The starting design was a 68-residue helical minibinder directed at a secreted protein.

Target sequence: MSDVRHVLVLPDRDAAEEAAEALGERFGVDEEPRLVRDALAGEDDAEDAQWLVVLRDEAAVLDPRELDEFAGEWDGWREEP

Starting binder sequence: SWRKTLAIYRRYLAVQRERLRRGEDRAEIREDLKVLYRDLFRLARQNPDFRHSEDYREFRRAIKRARA

Predicted structure:
């Protein structure tokens, strides 16, 4: 089973929530992306930590370049594997 | 280069710390620091080698401590 995973890195929780919602609308993905707080040691505020939007693309139909540009709308990026 | 831009951001953060020490409006300073954080994130987007650097992580922590 090919397990393609995309990770979008976003600046805060609000950006991650907005991006996750927009993924469903603009990319037609049915699986809910997972939101993960990516905080450094000493970062206690969940809202202001770096956030990840994790999306599985088992059929490998999503374009990594398009996802990177999409993340850029919130000043983020797609993390390379 | 991102190093030159980061040096500018470090001077700006020092200015904000001085405003805090002088007792200037904390809410206004916190907003200025939110803008700086977004600027930092944009710099990281533009510079992949910076994203994983200790310089990026250290400056992220410095902004958060100033906003606390």

All structures were computed, and the binding changes reported are predictions from those structures rather than measurements.

The binder sat on an acidic surface made mostly of loops. On its helix 2, F41 nestled among target V9, L10, P11, Q50 and D75 to W77, with Y37 against target P11 and R38 and R42 paired with target D75. Binder A44, R45 and R51 surrounded target W77. Helix 4 covered target L40 and reached the acidic E43 and D48. This design served as the first lead.

## Design 1: R45E and R51Q

In the presence of R45E and R51Q, predicted binding was greatly diminished. Both binder arginines had rested against target W77, and R45 had also hydrogen-bonded to the target backbone. The variant could not be placed reliably. A glutamate near target D75 may have been repelled, but the two changes were not separated.

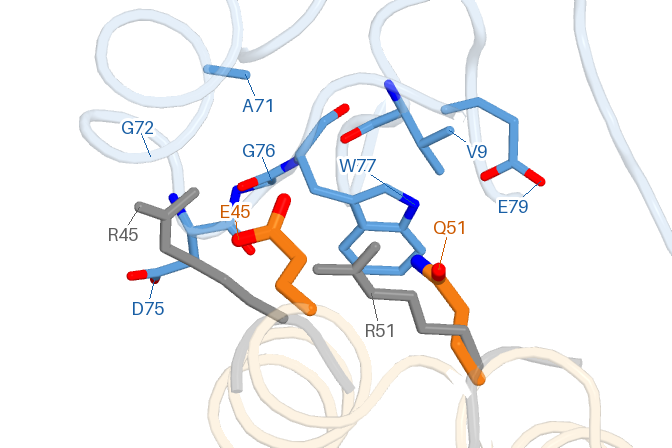
R45E and R51Q laid onto the earlier pose near target D75 and W77, with old side chains gray, new ones orange and target residues blue. Only one of the repeated predictions is pictured each time, with dashes for its possible hydrogen bonds; only those that persist from model to model count as bonds in the text.

## Design 2: Y37R and R38H

The predicted effect of Y37R and R38H on target engagement was a clear improvement. Binder R37 kept the tyrosine's hydrogen bond to the target P11 backbone, added one to the E47 backbone and lay against D48. Binder H38 stayed on target P11 but traded a salt bridge with D75 for a hydrogen bond to D12. Wider reach across the acidic loops may have outweighed losses elsewhere, including binder R60's bond to target Q50. This design became the current lead.

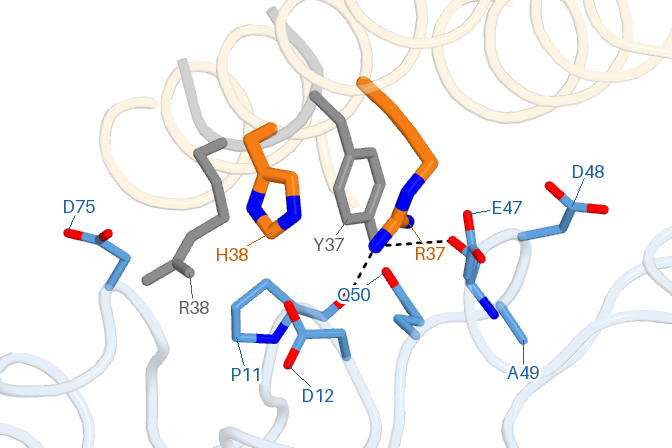
Y37R and R38H with target P11, D12, E47, D48 and D75.

## Design 3: R37F and R67L

The R37F and R67L variant was expected to bind far more weakly than the current lead. Binder R37 had donated hydrogen bonds to the target backbone, and R67 had formed salt bridges with target E47 and D48. Neither hydrophobic replacement can do either job, which may explain why no dependable binding arrangement emerged.

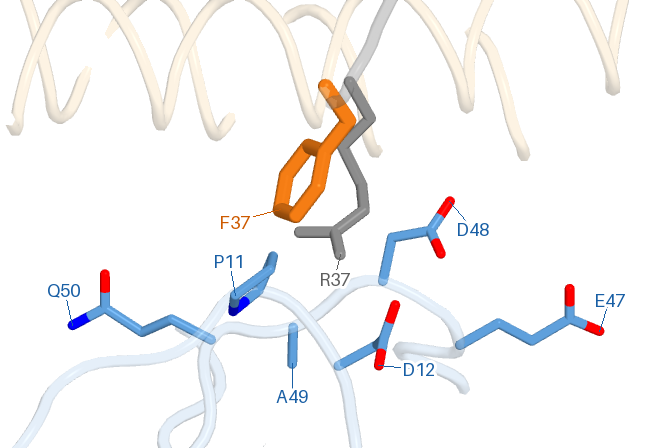
R37F near target P11, E47 and D48.

## Design 4: A44L and R61H

Against the target, the A44L and R61H variant was predicted to perform worse than the current lead. Binder L44 touched target W77, as the alanine had, and H61 settled on target L40, which the arginine had only grazed. Some hydrogen bonds appeared elsewhere, but binder F41 lost touch with target V9 and G76. The bulkier leucine may have nudged helix 2 out of its best fit.

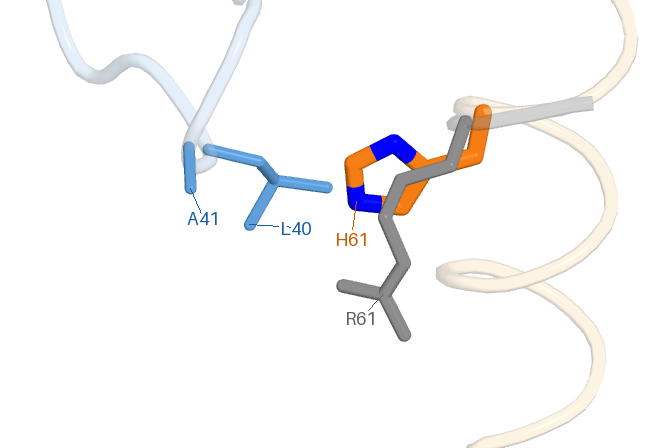
R61H beside target L40 and A41.

## Design 5: R42N and R67V

With R42N and R67V, modelled binding was diminished. Binder N42 only brushed target D75, where the arginine had formed a salt bridge, and V67 kept no lasting contact in place of the bridges to target E47 and D48. Binder K64 gained a bridge to target D48, apparently too little to offset the lost charge pairing.

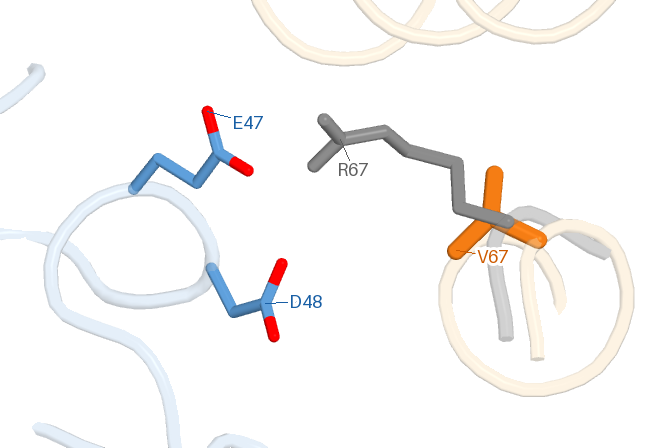
R67V near target E47 and D48.

## Design 6: R51K and R57I

R51K and R57I sharply reduced predicted target engagement. Binder R51 had lain against target W77 and R57 against target L40, but the variant found no convincing position. Lysine keeps the charge while lacking arginine's flat guanidinium group, which suits an aromatic ring. That loss, the shorter reach of isoleucine, or both could have been responsible.

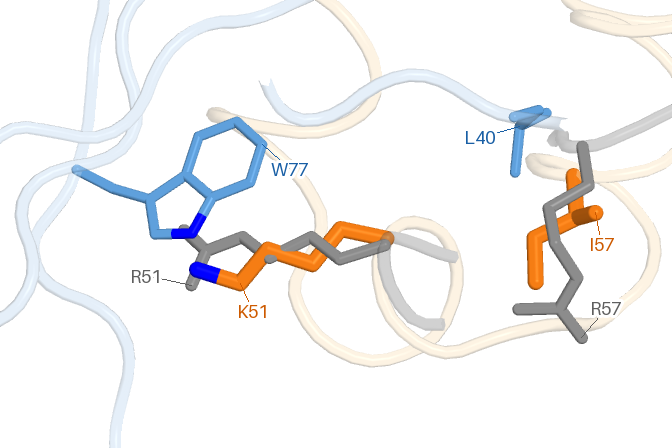
R51K and R57I with target W77 and L40.

## Design 7: F41E and R51K

The F41E and R51K variant was expected to bind much less tightly than the current lead. Its placement on the target was uncertain. Binder F41 had filled the space between target V9, P11 and W77, where a glutamate would put negative charge among nonpolar groups and close to target D75. The simultaneous change to R51, beside target W77, may also have contributed.

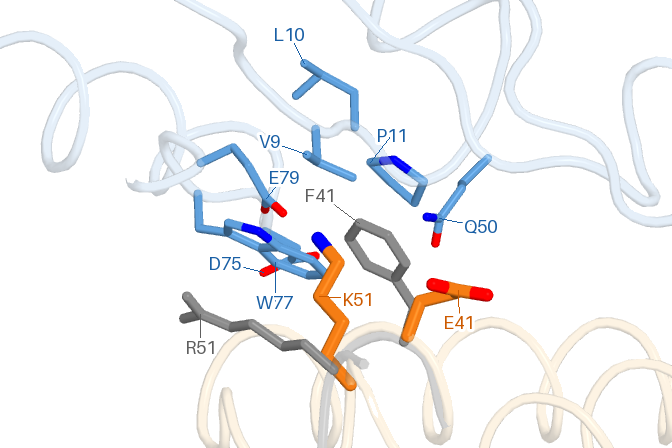
F41E and R51K laid onto the earlier pose near target V9, P11, D75 and W77.

## Design 8: F41A and R60Y

In the prediction, the F41A and R60Y variant performed far worse than the current lead. No reliable complex was obtained. Alanine would leave the space around binder F41 largely empty, while tyrosine could not reproduce binder R60's salt bridge with target E43. R60 had also bonded to the target D38 backbone and lain against L40 and Q50, so both helices probably lost support.

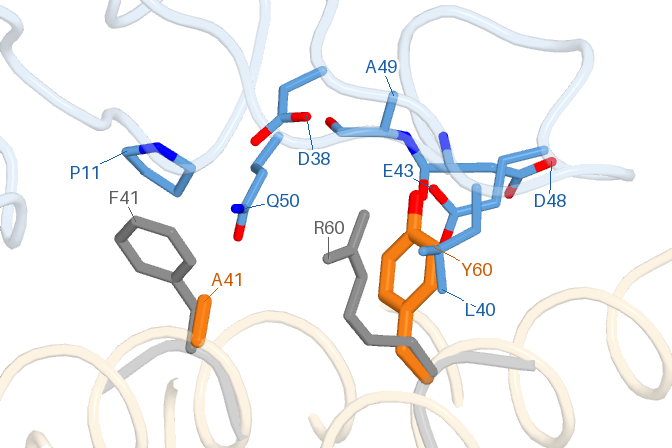
R60Y and F41A laid onto the earlier pose near target P11, D38, L40, E43 and Q50.

## Design 9: R37Q and R42A

In the presence of R37Q and R42A, computed binding was greatly diminished. Binder Q37 touched target D48 and bonded to its backbone, but gave up the arginine's bonds to P11 and E47. Binder A42 could not keep the salt bridge with target D75, and H38 slipped off target P11. Shorter, neutral side chains seemed to hold this acidic region poorly.

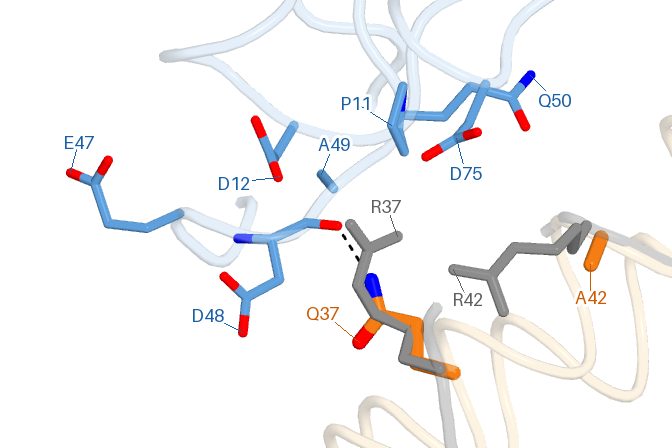
R37Q and R42A with target P11, E47, D48 and D75.

## Design 10: R51M and R57M

The predicted effect of R51M and R57M was a large drop in target engagement. Methionine is long and flexible enough that it might have covered target W77 and L40 as the binder arginines had, yet no trustworthy arrangement was found. Nonpolar contact alone seemed insufficient at one or both positions, perhaps because positive charge also helps against such an acidic target.

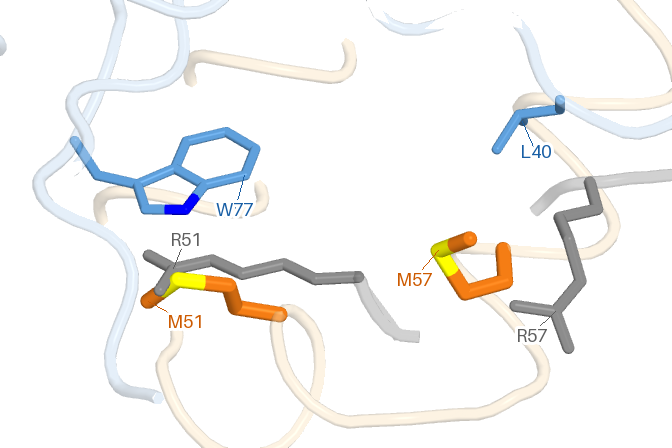
R51M and R57M with target W77 and L40.

## Design 11: R42L and R51K

The R42L and R51K variant was expected to bind far more weakly than the current lead. Leucine removed binder R42's means of pairing with target D75, lysine altered the contact with target W77, and the complex was left poorly defined. R51K had now accompanied large losses with different partners, which cast suspicion on it without isolating it.

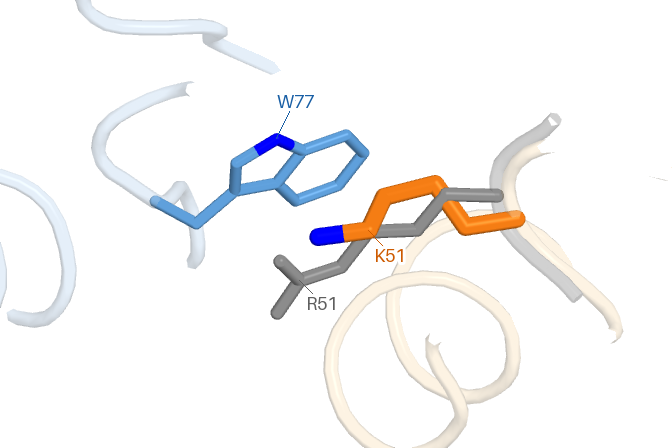
R51K beside target W77.

## Design 12: F41E and R60Y

The F41E and R60Y variant was predicted to fare much worse than the current lead. Again the binder could not be positioned with confidence. Binder F41's nonpolar contacts around target P11 and R60's salt bridge with target E43 were both at stake. Keeping R51 was evidently not enough to rescue a design carrying these changes.

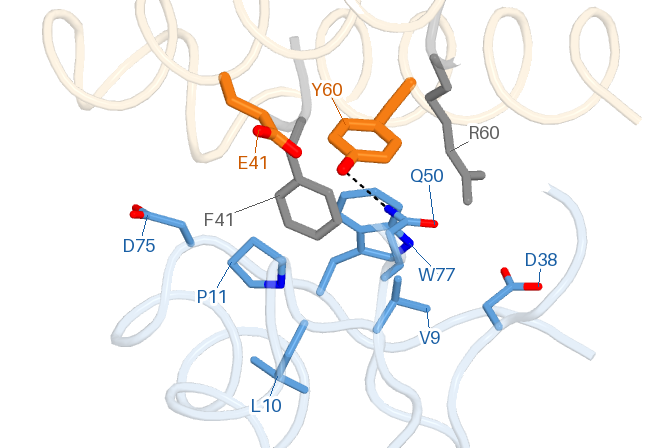
F41E and R60Y with target V9, P11, D38, Q50 and W77.

## Design 13: P48R and K64A

With P48R and K64A, predicted binding was greatly enhanced. Binder P48 had made no lasting contact, whereas R48 formed a salt bridge with target E80. Binder A64 gave up the lysine's hydrogen bond to the target G42 backbone and sat against E43 and D48. Elsewhere, binder R30 paired with target D45 and R61 regained target L40. The new charge pair and a closer approach of helix 4 may both have helped. This design became the current lead.

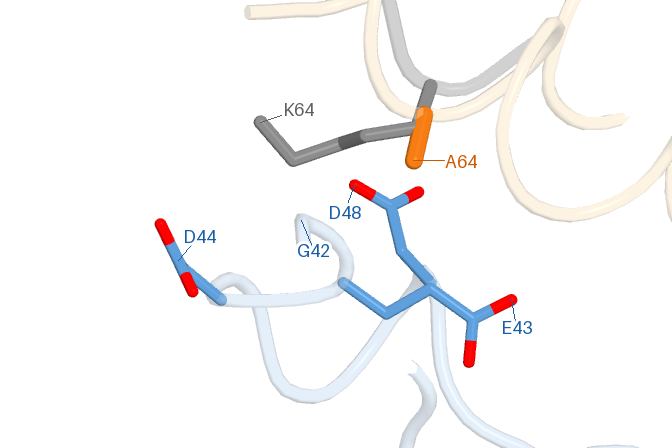
K64A beside target G42, E43 and D48.

## Design 14: R37F and F41A

R37F and F41A strongly reduced modelled target engagement relative to the current lead. Binder F37 touched target D48 but made no backbone hydrogen bonds, and A41 reached only target P11 and D75. The binder shifted, and its R30 and K34 lost their salt bridges to target D45 and E47. Together, these residues appeared to have held helix 2 in register.

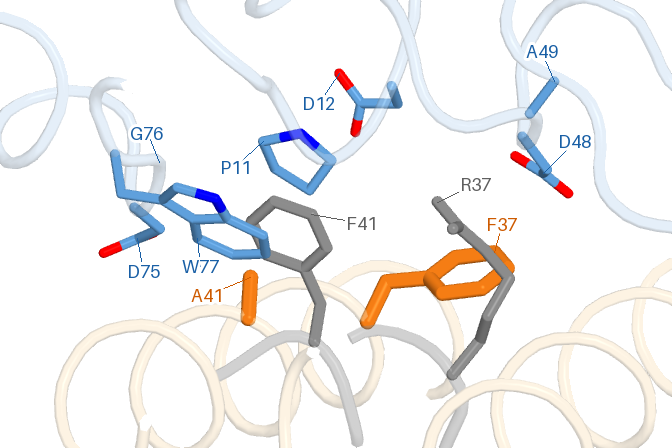
F41A and R37F with target P11, D48, D75 and W77.

## Design 15: R37L and R67A

The R37L and R67A variant was expected to bind much more weakly than the current lead. No dependable placement emerged. As in Design 3, nonpolar residues replaced binder R37's backbone hydrogen bonds and R67's salt bridges, probably leaving target E47 and D48 short of polar partners.

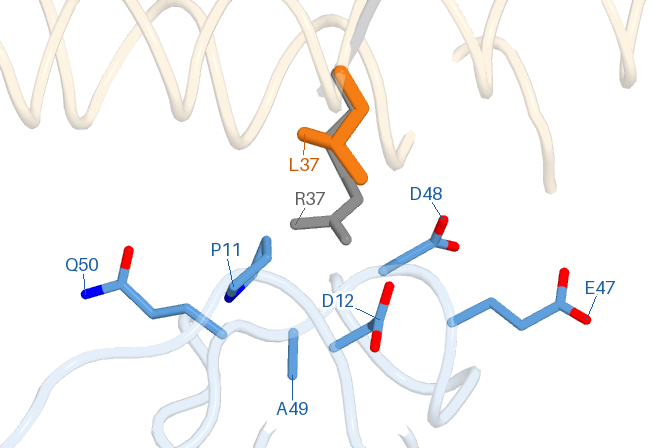
R37L laid onto the earlier pose near target P11, E47 and D48.

## Design 16: F41I and R51F

Against the target, the F41I and R51F variant was predicted to perform far worse than the current lead. Both binder positions had touched target W77, and the variant's position was unresolved. Isoleucine is hydrophobic but lacks the broad ring of F41, while phenylalanine is flat but lacks the charge of R51. Either mismatch might account for the loss.

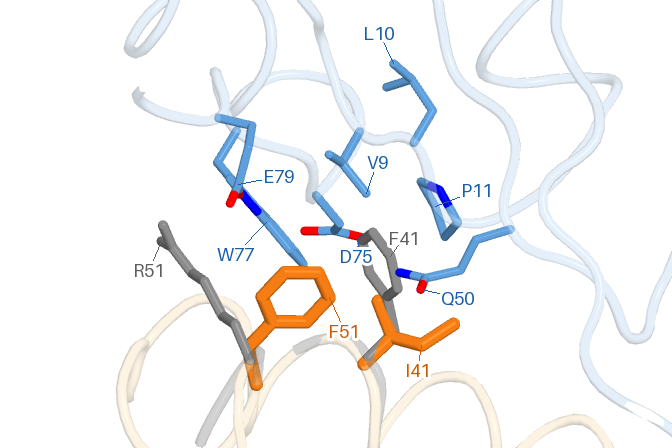
F41I and R51F with target V9, P11, Q50 and W77.

## Design 17: A64L and R67A

In the presence of A64L and R67A, predicted binding fell steeply. Binder L64 kept the alanine's contacts and added target A46, but A67 lost the salt bridges to target E47 and D48. Binder R37 moved from target E47 toward D48 and A49, and the bridges made by binder R30 and K34 disappeared. Added bulk, lost charge or both may have disturbed the fit along this acidic stretch.

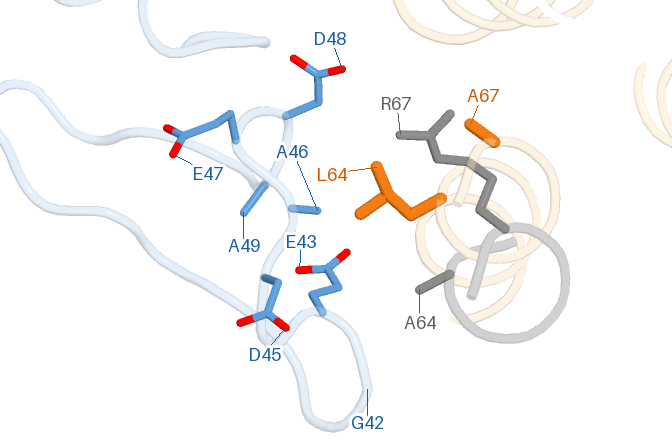
A64L and R67A with target E43, A46, E47 and D48.

## Design 18: R37Y and R45A

The predicted effect of R37Y and R45A on target engagement was a clear improvement. The restored binder Y37 lay against target P11 and bonded to the backbones of P11 and Q50. Tyrosine, like arginine, offers a hydrogen-bond donor at long reach, which phenylalanine, leucine and glutamine do not. Binder A45 lost the bond to target G76 but still touched W77. Binder F41 regained target D75 and R60 its bond to target Q50, although R67 let go of target E47. The smaller A45 may have allowed closer seating. This design became the current lead.

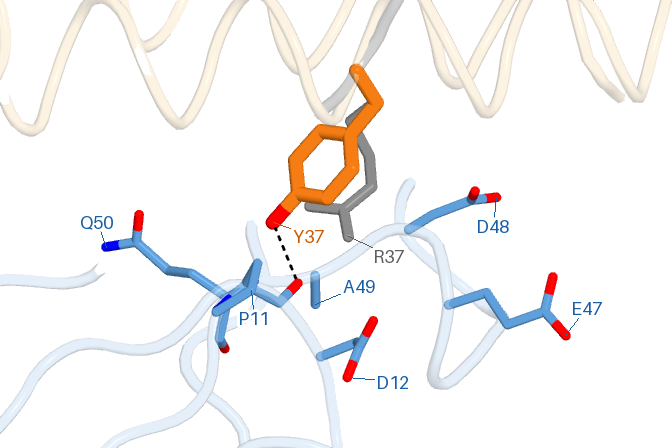
R37Y with target P11, E47, D48 and Q50.

## The final design

Design 18 was the best overall, with a confidently modelled interface and far better predicted binding than the start. It carried R38H, R45A, P48R and K64A, with position 37 back at tyrosine.

Final binder sequence: SWRKTLAIYRRYLAVQRERLRRGEDRAEIREDLKVLYHDLFRLAAQNRDFRHSEDYREFRRAIARARA

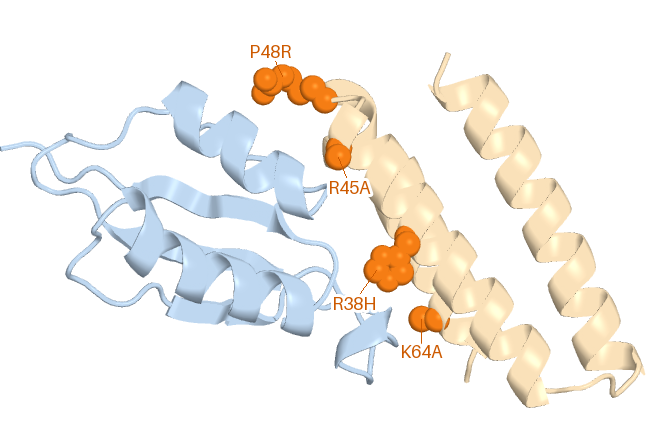
The final complex, with the target pale blue, the binder pale orange and side chains that differ from the start as orange spheres.

## What the predictions favored

Because changes came in pairs, preferences at single positions remain inferences. The predictions favored a nonpolar center, with phenylalanine at binder position 41 among target V9, L10, P11 and W77, and arginine at 51 against that tryptophan. Position 37 suited a long hydrogen-bond donor, tyrosine or arginine, able to reach the target backbone, with histidine beside it at 38.

Around this center, the predictions favored positive charge: binder R42 for target D75, R48 for E80, R60 for E43, R67 for D45 and D48, and R30 and K34 for D45 and E47. Binder R57 and R61 covered target L40, while alanine sufficed at the close-fitting positions 44, 45 and 64.

The changes to avoid, by these predictions, were replacing binder F41 or R51, even conservatively, neutralizing R42, R57, R60 or R67, and placing acids at 41 or 45, purely nonpolar residues at 37, or leucine at 44 or 64.